# Nanobody substitutions against a bacterial cupin

The target is a bacterial cupin type-2 domain-containing protein.

Target sequence: MEIRRADSRPSSKGPDEYFTGSVRIDPLIEAPDPARVRASSVTFEPGARTAWHTHPLGQTLIVTAGRGWVQEWGGPKKEIGPGDVVWIPPGVKHWHGATSTTQMTHIAIQEAFEGKAVEWLEKVSDEEYDA

Starting nanobody, numbered sequentially rather than by an antibody scheme: QVQLVESGGGLVQSGDSLRLSCTASGRISIIYRMGWYRQAPGKRRELVADIYNNGSTFYADSVKGRFTISRDNTKDTVYLQMNSLKPEDTAVYYCNAYVIFLERDYWGKGTQVTVSS

Predicted starting complex, target first:
Amino acid sequence: MEIRRADSRPSSKGPDEYFTGSVRIDPLIEAPDPARVRASSVTFEPGARTAWHTHPLGQTLIVTAGRGWVQEWGGPKKEIGPGDVVWIPPGVKHWHGATSTTQMTHIAIQEAFEGKAVEWLEKVSDEEYDA
Amino acid sequence: QVQLVESGGGLVQSGDSLRLSCTASGRISIIYRMGWYRQAPGKRRELVADIYNNGSTFYADSVKGRFTISRDNTKDTVYLQMNSLKPEDTAVYYCNAYVIFLERDYWGKGTQVTVSS
């Protein structure tokens, strides 16, 4: 059994390669083989968001604070708020982030498949974000 | 892309010390955590110790007080000082690095440590 204390785990800034705006990532668990789970708490400043991406085994988002957006490729932008749970199926191209006026924090949970849990695609333009 | 190369394994006697090294190359600025796992024959790979990019450390209970993990940022190298070695420490030791944004582990090829009684 491992107890990783809250104050022992450093935060990271989301890199401009995969994120637009200011994003803080607080890792929670990176379970060792044979487990596959990866989880982080992610805080988006207003207007900040991920690039478009997919997950080979899907992604669960649990909103813990604020208000944000989620959108599948080809679908409408949908607002999410505290307590909402989002399931994105495997291979579905999507993005998520904060609204333009409010910070948003969610837990993100995904599983590694053959050592990889994410495929990053192109950034979400301001036009796509504002649509 | 992150590549990890281990060194420092060998055959030693009970009570001896060894120091393992793991040197990272490639996109090393994205590494969040580096550490050591070990696998004995017929057993699962288990965490030994790791070190975060801010210097915070974590140790498995079985090695606390005997092993020390450290990092030399000028060489992109992580060390495992293993003191008071026991036959139970015999295993292949693997270097591991975790990259948050790719949600991915990278592994070295491993180095054998054998402790004779």

All structures and binding effects here are computed predictions, not measurements.

## Step 1: Y52W + F101W

Q: Does Y52W + F101W improve predicted binding over the starting template?

A: No, predicted binding falls sharply. In the template, CDR2's Tyr52 hydrogen-bonds to target Arg4, and CDR3's Phe101 rests against target Ser12 through Pro15, Tyr18 and Ile25. Tryptophan may be too bulky at either site, but the variant has no reliable pose to inspect.

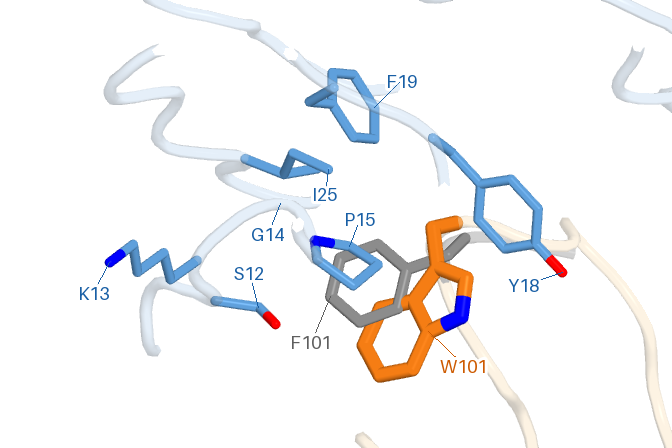
F101W near target Pro15, Tyr18 and Ile25, with the old side chain gray, the new one orange and target residues blue. Throughout, dashed lines are the polar contacts of just the one model drawn; the text follows the consensus of the predictions, so the two can differ.

## Step 2: S56G + F58M

Q: Is S56G + F58M likely to strengthen binding?

A: No, it probably weakens it. In CDR2, glycine gives up Ser56's glancing contact with target Ser8, while Met58 still meets target Glu2 and Arg4. Both replacements are more flexible, which may leave this edge less settled.

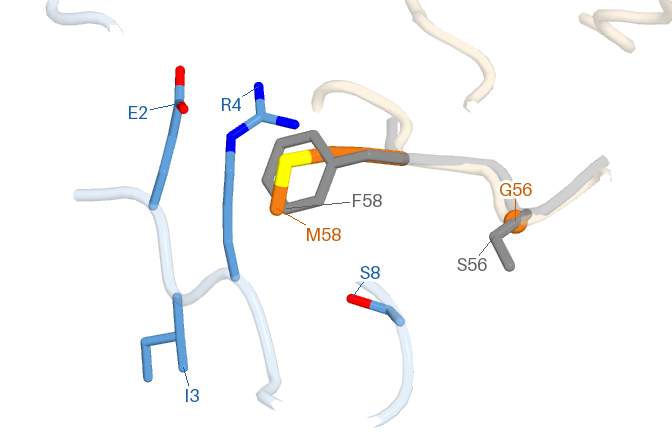
S56G + F58M beside target Glu2, Arg4 and Ser8.

## Step 3: Y32D + N54R

Q: I need a binder at least as good as the template. Is Y32D + N54R predicted to clear that bar?

A: No, it falls short. CDR1's Tyr32 lies against target Pro10 and Pro27 and hydrogen-bonds to Pro10's backbone; aspartate offers only a hydrogen bond to target Ser12. In CDR2, Arg54 loses asparagine's contact with Pro10. Uncovering these prolines, which suit aromatic partners, plausibly explains the decline.

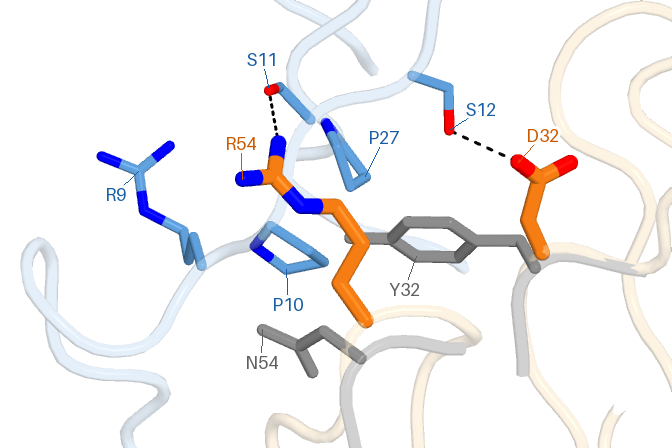
Y32D + N54R near target Pro10, Ser12 and Pro27.

## Step 4: S56G + F101H + L102V

Q: In the model, does S56G + F101H + L102V tighten or loosen the complex?

A: It loosens the modelled complex. The binder's His101 keeps target Pro15, Tyr18 and a backbone hydrogen bond to Trp120, but loses Ser12 through Gly14 and Ile25. A smaller, more polar ring may suit this patch poorly. Binder Val102, like leucine, only grazes the target, and Gly56 again loses target Ser8.

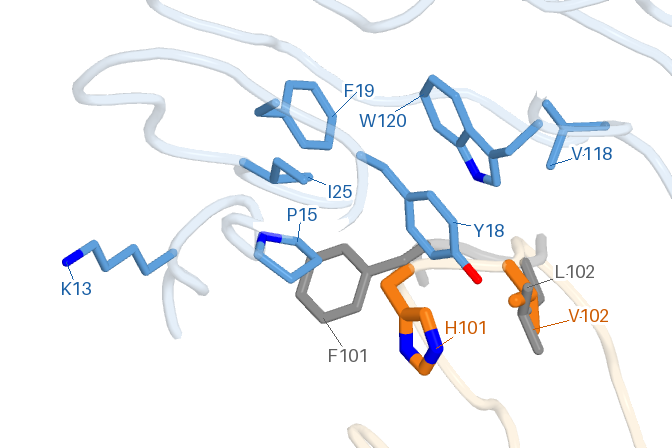
F101H + L102V near target Pro15, Tyr18 and Val118.

## Step 5: R33K + I100L

Q: Which is predicted to bind more tightly, R33K + I100L or the template?

A: The variant, which becomes the template. In CDR1, Lys33 preserves arginine's salt bridge to target Glu30 and still sits near the like-charged target Arg4. In CDR3, Leu100 covers target Ile25 and Pro27, as isoleucine does. Binder Ser56 settles against target Ser8, but the contacts otherwise explain little.

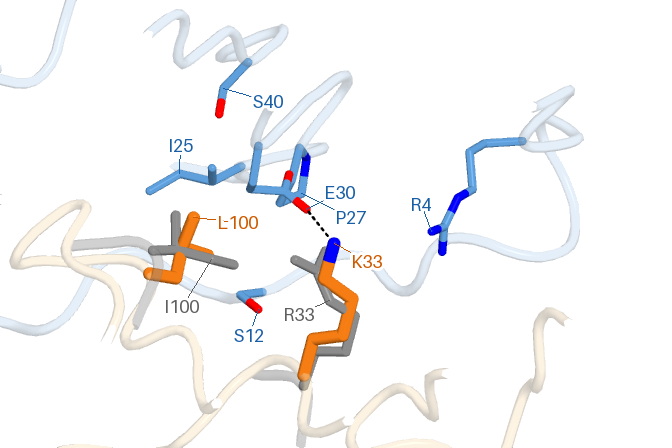
R33K + I100L near target Arg4, Ile25, Pro27 and Glu30.

## Step 6: S56N + V99D + R104A

Q: Does S56N + V99D + R104A disrupt predicted association?

A: No, the model favors association, and all three substitutions join the template. Binder Asn56 keeps serine's hydrogen bond to target Ser8's backbone. In CDR3, position 99 has no lasting contact either way, and Ala104 brushes target Gly115 and Lys116. Removing positive charge near that lysine might help, though the contacts leave the gain unexplained.

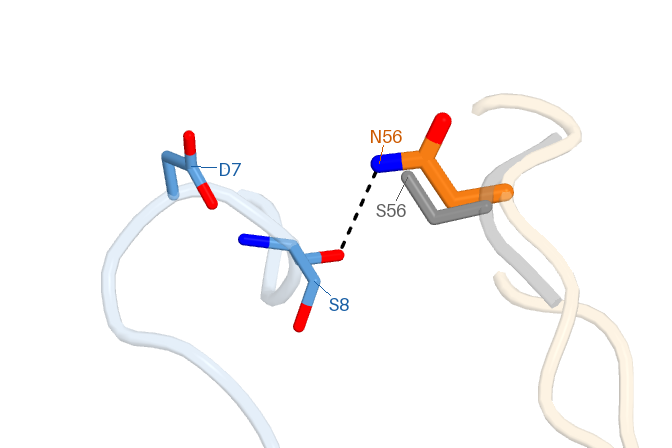
S56N beside target Asp7 and Ser8.

## Step 7: R27Y + N54D

Q: Does R27Y + N54D improve predicted binding?

A: No, it stays about the same, so the template stands. In CDR1, Tyr27 skims target Tyr18, as arginine does, and Glu17. Binder Asp54, similar in shape to asparagine, keeps target Pro10, although Leu100 slips off target Ile25.

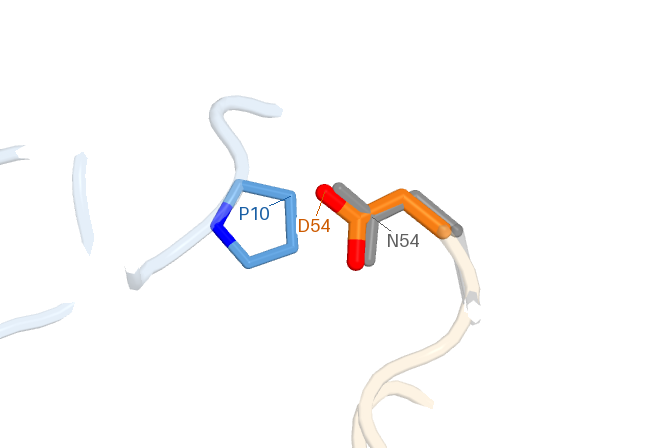
N54D beside target Pro10.

## Step 8: R27Y + Y52G

Q: Is R27Y + Y52G likely to strengthen binding?

A: No, it probably weakens it greatly, and no dependable pose emerges. Since step 7 tolerates R27Y, suspicion falls on Y52G. Glycine removes both the ring lying against target Arg9 and Pro10 and the hydrogen bond to target Arg4.

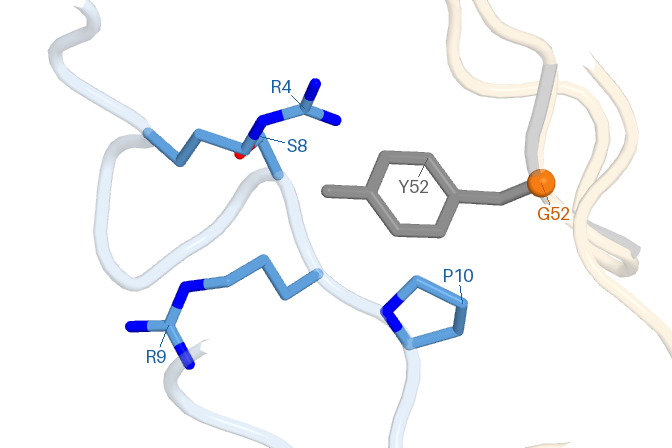
Y52G near target Arg4, Arg9 and Pro10, with the variant overlaid on the template's pose.

## Step 9: D50L + F101E

Q: Is D50L + F101E predicted to at least match the template?

A: No, it falls far short. In CDR2, leucine cannot reproduce Asp50's salt bridge to target Arg4, and Tyr52's hydrogen bond to that arginine also disappears. Binder Glu101 loses target Ser12 and Ile25 and brings negative charge near Glu17. Either electrostatic mismatch could be costly.

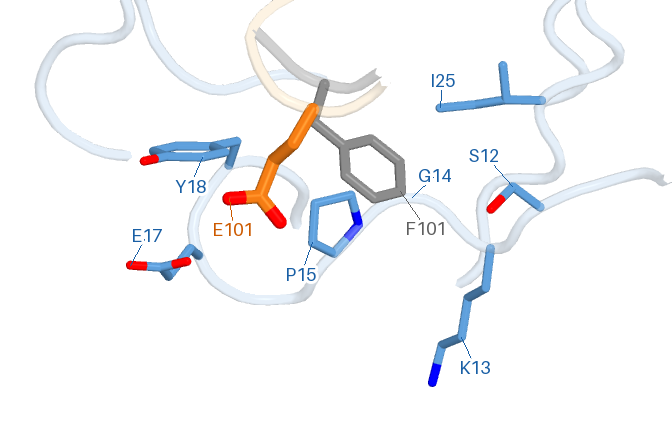
F101E near target Pro15, Glu17, Tyr18 and Ile25.

## Step 10: R27K + L100S

Q: In the model, does R27K + L100S tighten or loosen the complex?

A: It loosens the modelled complex. Binder Ser100 abandons target Ile25 and Pro27 and merely brushes Ser12, while Lys27 loses only a faint contact with target Tyr18. The likelier cause is serine being too small and polar for a patch that isoleucine and leucine both cover.

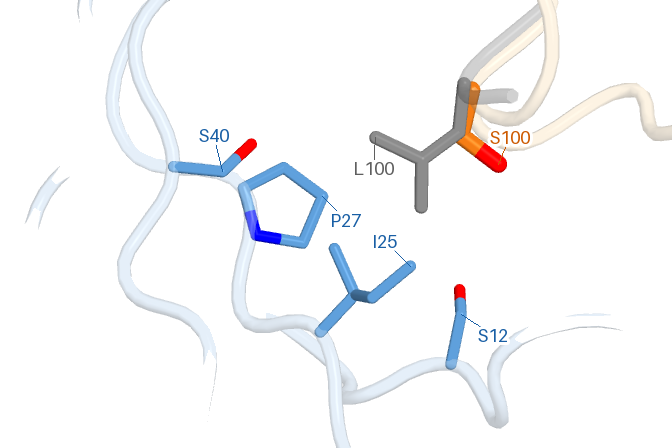
L100S near target Ser12, Ile25 and Pro27.

## Step 11: N56E + F58R

Q: Which is predicted to bind more tightly, N56E + F58R or the template?

A: The template, by a wide margin. Binder Arg58 gains a salt bridge to target Glu2 but leaves Arg4, which also loses its bridge to binder Asp50. Binder Glu56 drops the hydrogen bond to target Ser8. The new ion pair apparently cannot repay these losses.

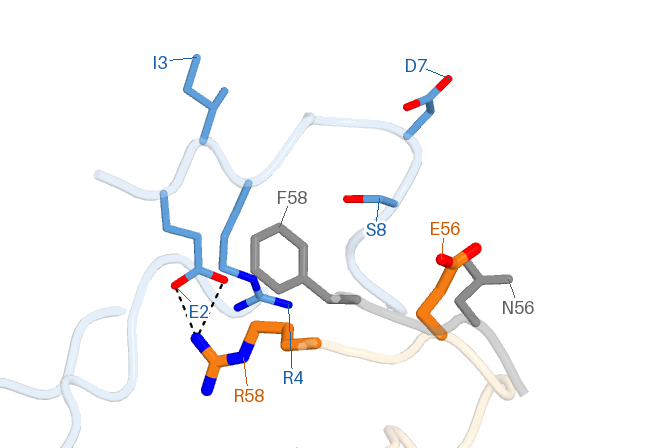
N56E + F58R near target Glu2, Arg4 and Ser8.

## Step 12: Y52F + D105Y

Q: Does Y52F + D105Y disrupt predicted association?

A: Yes, severely in the model. Lacking a hydroxyl, binder Phe52 keeps target Pro10 but loses Arg4 and Arg9; Arg4's bridge to binder Asp50 also breaks. In CDR3, Tyr105 trades aspartate's salt bridge with target Arg38 for contacts with Glu30 and Pro32. Two target arginines thus lose acidic partners, a plausible cause.

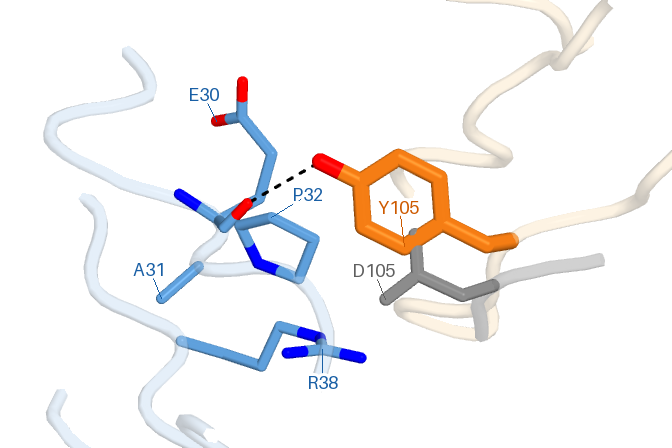
D105Y near target Glu30, Pro32 and Arg38.

## Step 13: Y52G + F101W

Q: Does Y52G + F101W improve predicted binding?

A: No, predicted binding is much worse, with no trustworthy pose. The binder loses Tyr52's hold on target Arg4 and Pro10, and the ring facing target Pro15 and Tyr18 grows. Both substitutions appear in earlier steep declines, so their effects cannot be separated.

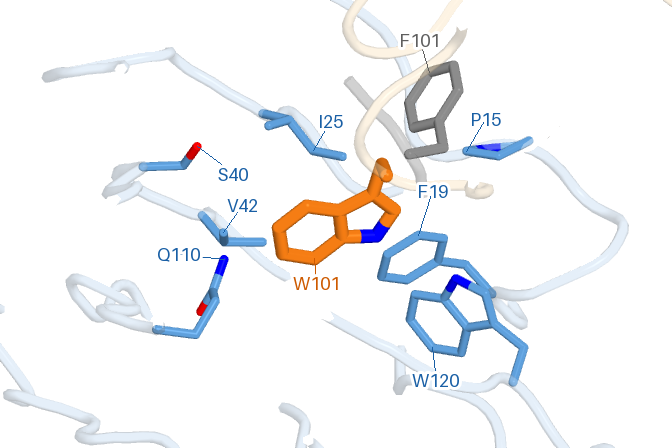
F101W near target Pro15, Phe19, Ile25 and Trp120.

## Step 14: I28T + S29D + D99E

Q: Is I28T + S29D + D99E likely to strengthen binding?

A: No, it is probably neutral, and the template stays. None of these CDR1 and CDR3 positions touches the target consistently, before or after. Nearby, binder Leu102 gains a backbone hydrogen bond with target Ala117, while Phe101 loses target Ser12.

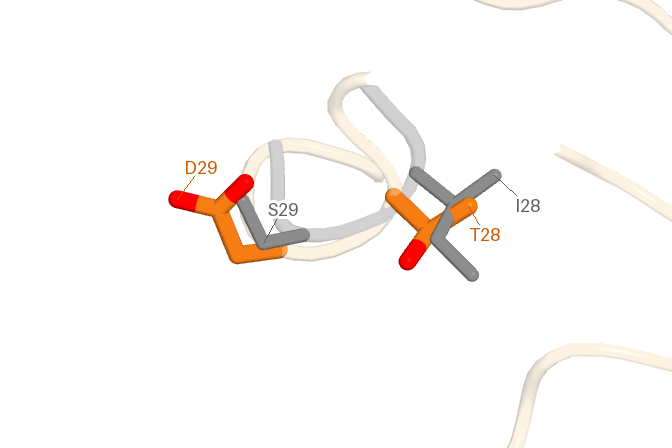
I28T + S29D, with no target residue close enough to draw.

## Step 15: I28T + I30Y

Q: Is I28T + I30Y predicted to at least match the template?

A: Yes, it surpasses it and is carried forward. In CDR1, Ile30 makes no lasting contact, whereas Tyr30 rests against target Pro15 and Tyr18 and hydrogen-bonds to Glu17. Binder Thr28 stays clear of the target, so the gain probably comes from tyrosine's ring and hydroxyl.

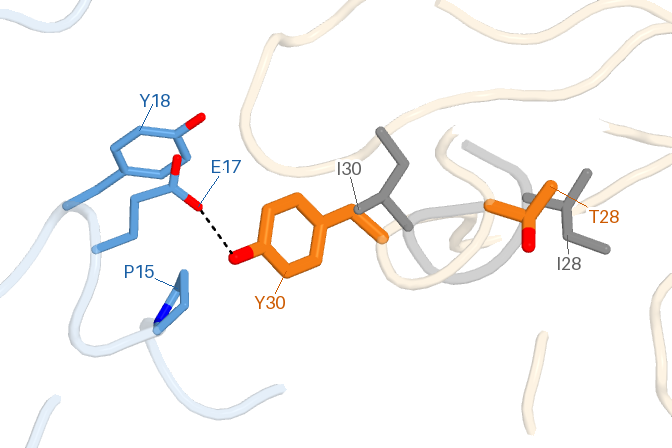
I28T + I30Y near target Pro15, Glu17 and Tyr18.

## The resulting design

The best design carries I28T + I30Y + R33K + S56N + V99D + I100L + R104A. It has a confidently modelled interface and is predicted to bind far better than the start.

Final sequence: QVQLVESGGGLVQSGDSLRLSCTASGRTSYIYKMGWYRQAPGKRRELVADIYNNGNTFYADSVKGRFTISRDNTKDTVYLQMNSLKPEDTAVYYCNAYDLFLEADYWGKGTQVTVSS

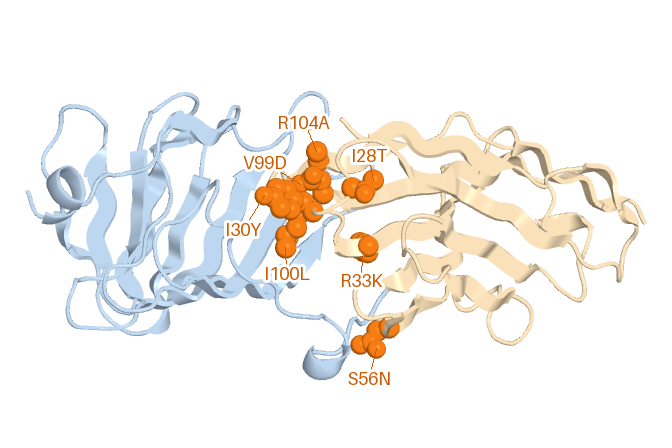
The final complex, with the target pale blue, the binder pale orange and substituted side chains as orange spheres.

## What this target wants

The predictions favor a binder that surrounds target Arg4 with Asp50's charge, Tyr52's hydroxyl and Phe58's ring. Binder Asp105 pairs with target Arg38, Lys33 with Glu30 and, in the final model, Arg27 with Glu17. Serine or asparagine at binder position 56 can hydrogen-bond to target Ser8's backbone.

The target's nonpolar patches appear to want well-sized partners: Tyr32 over target Pro10 and Pro27, a branched hydrophobic residue at 100 over target Ile25 and Pro27, and Phe101 and Tyr30 against target Pro15 and Tyr18.

Although substitutions always come in groups, the predictions argue against replacing binder Tyr52 or Phe101, making position 100 small and polar, placing glycine at 56, or giving up the salt bridges to target Arg4 and Arg38.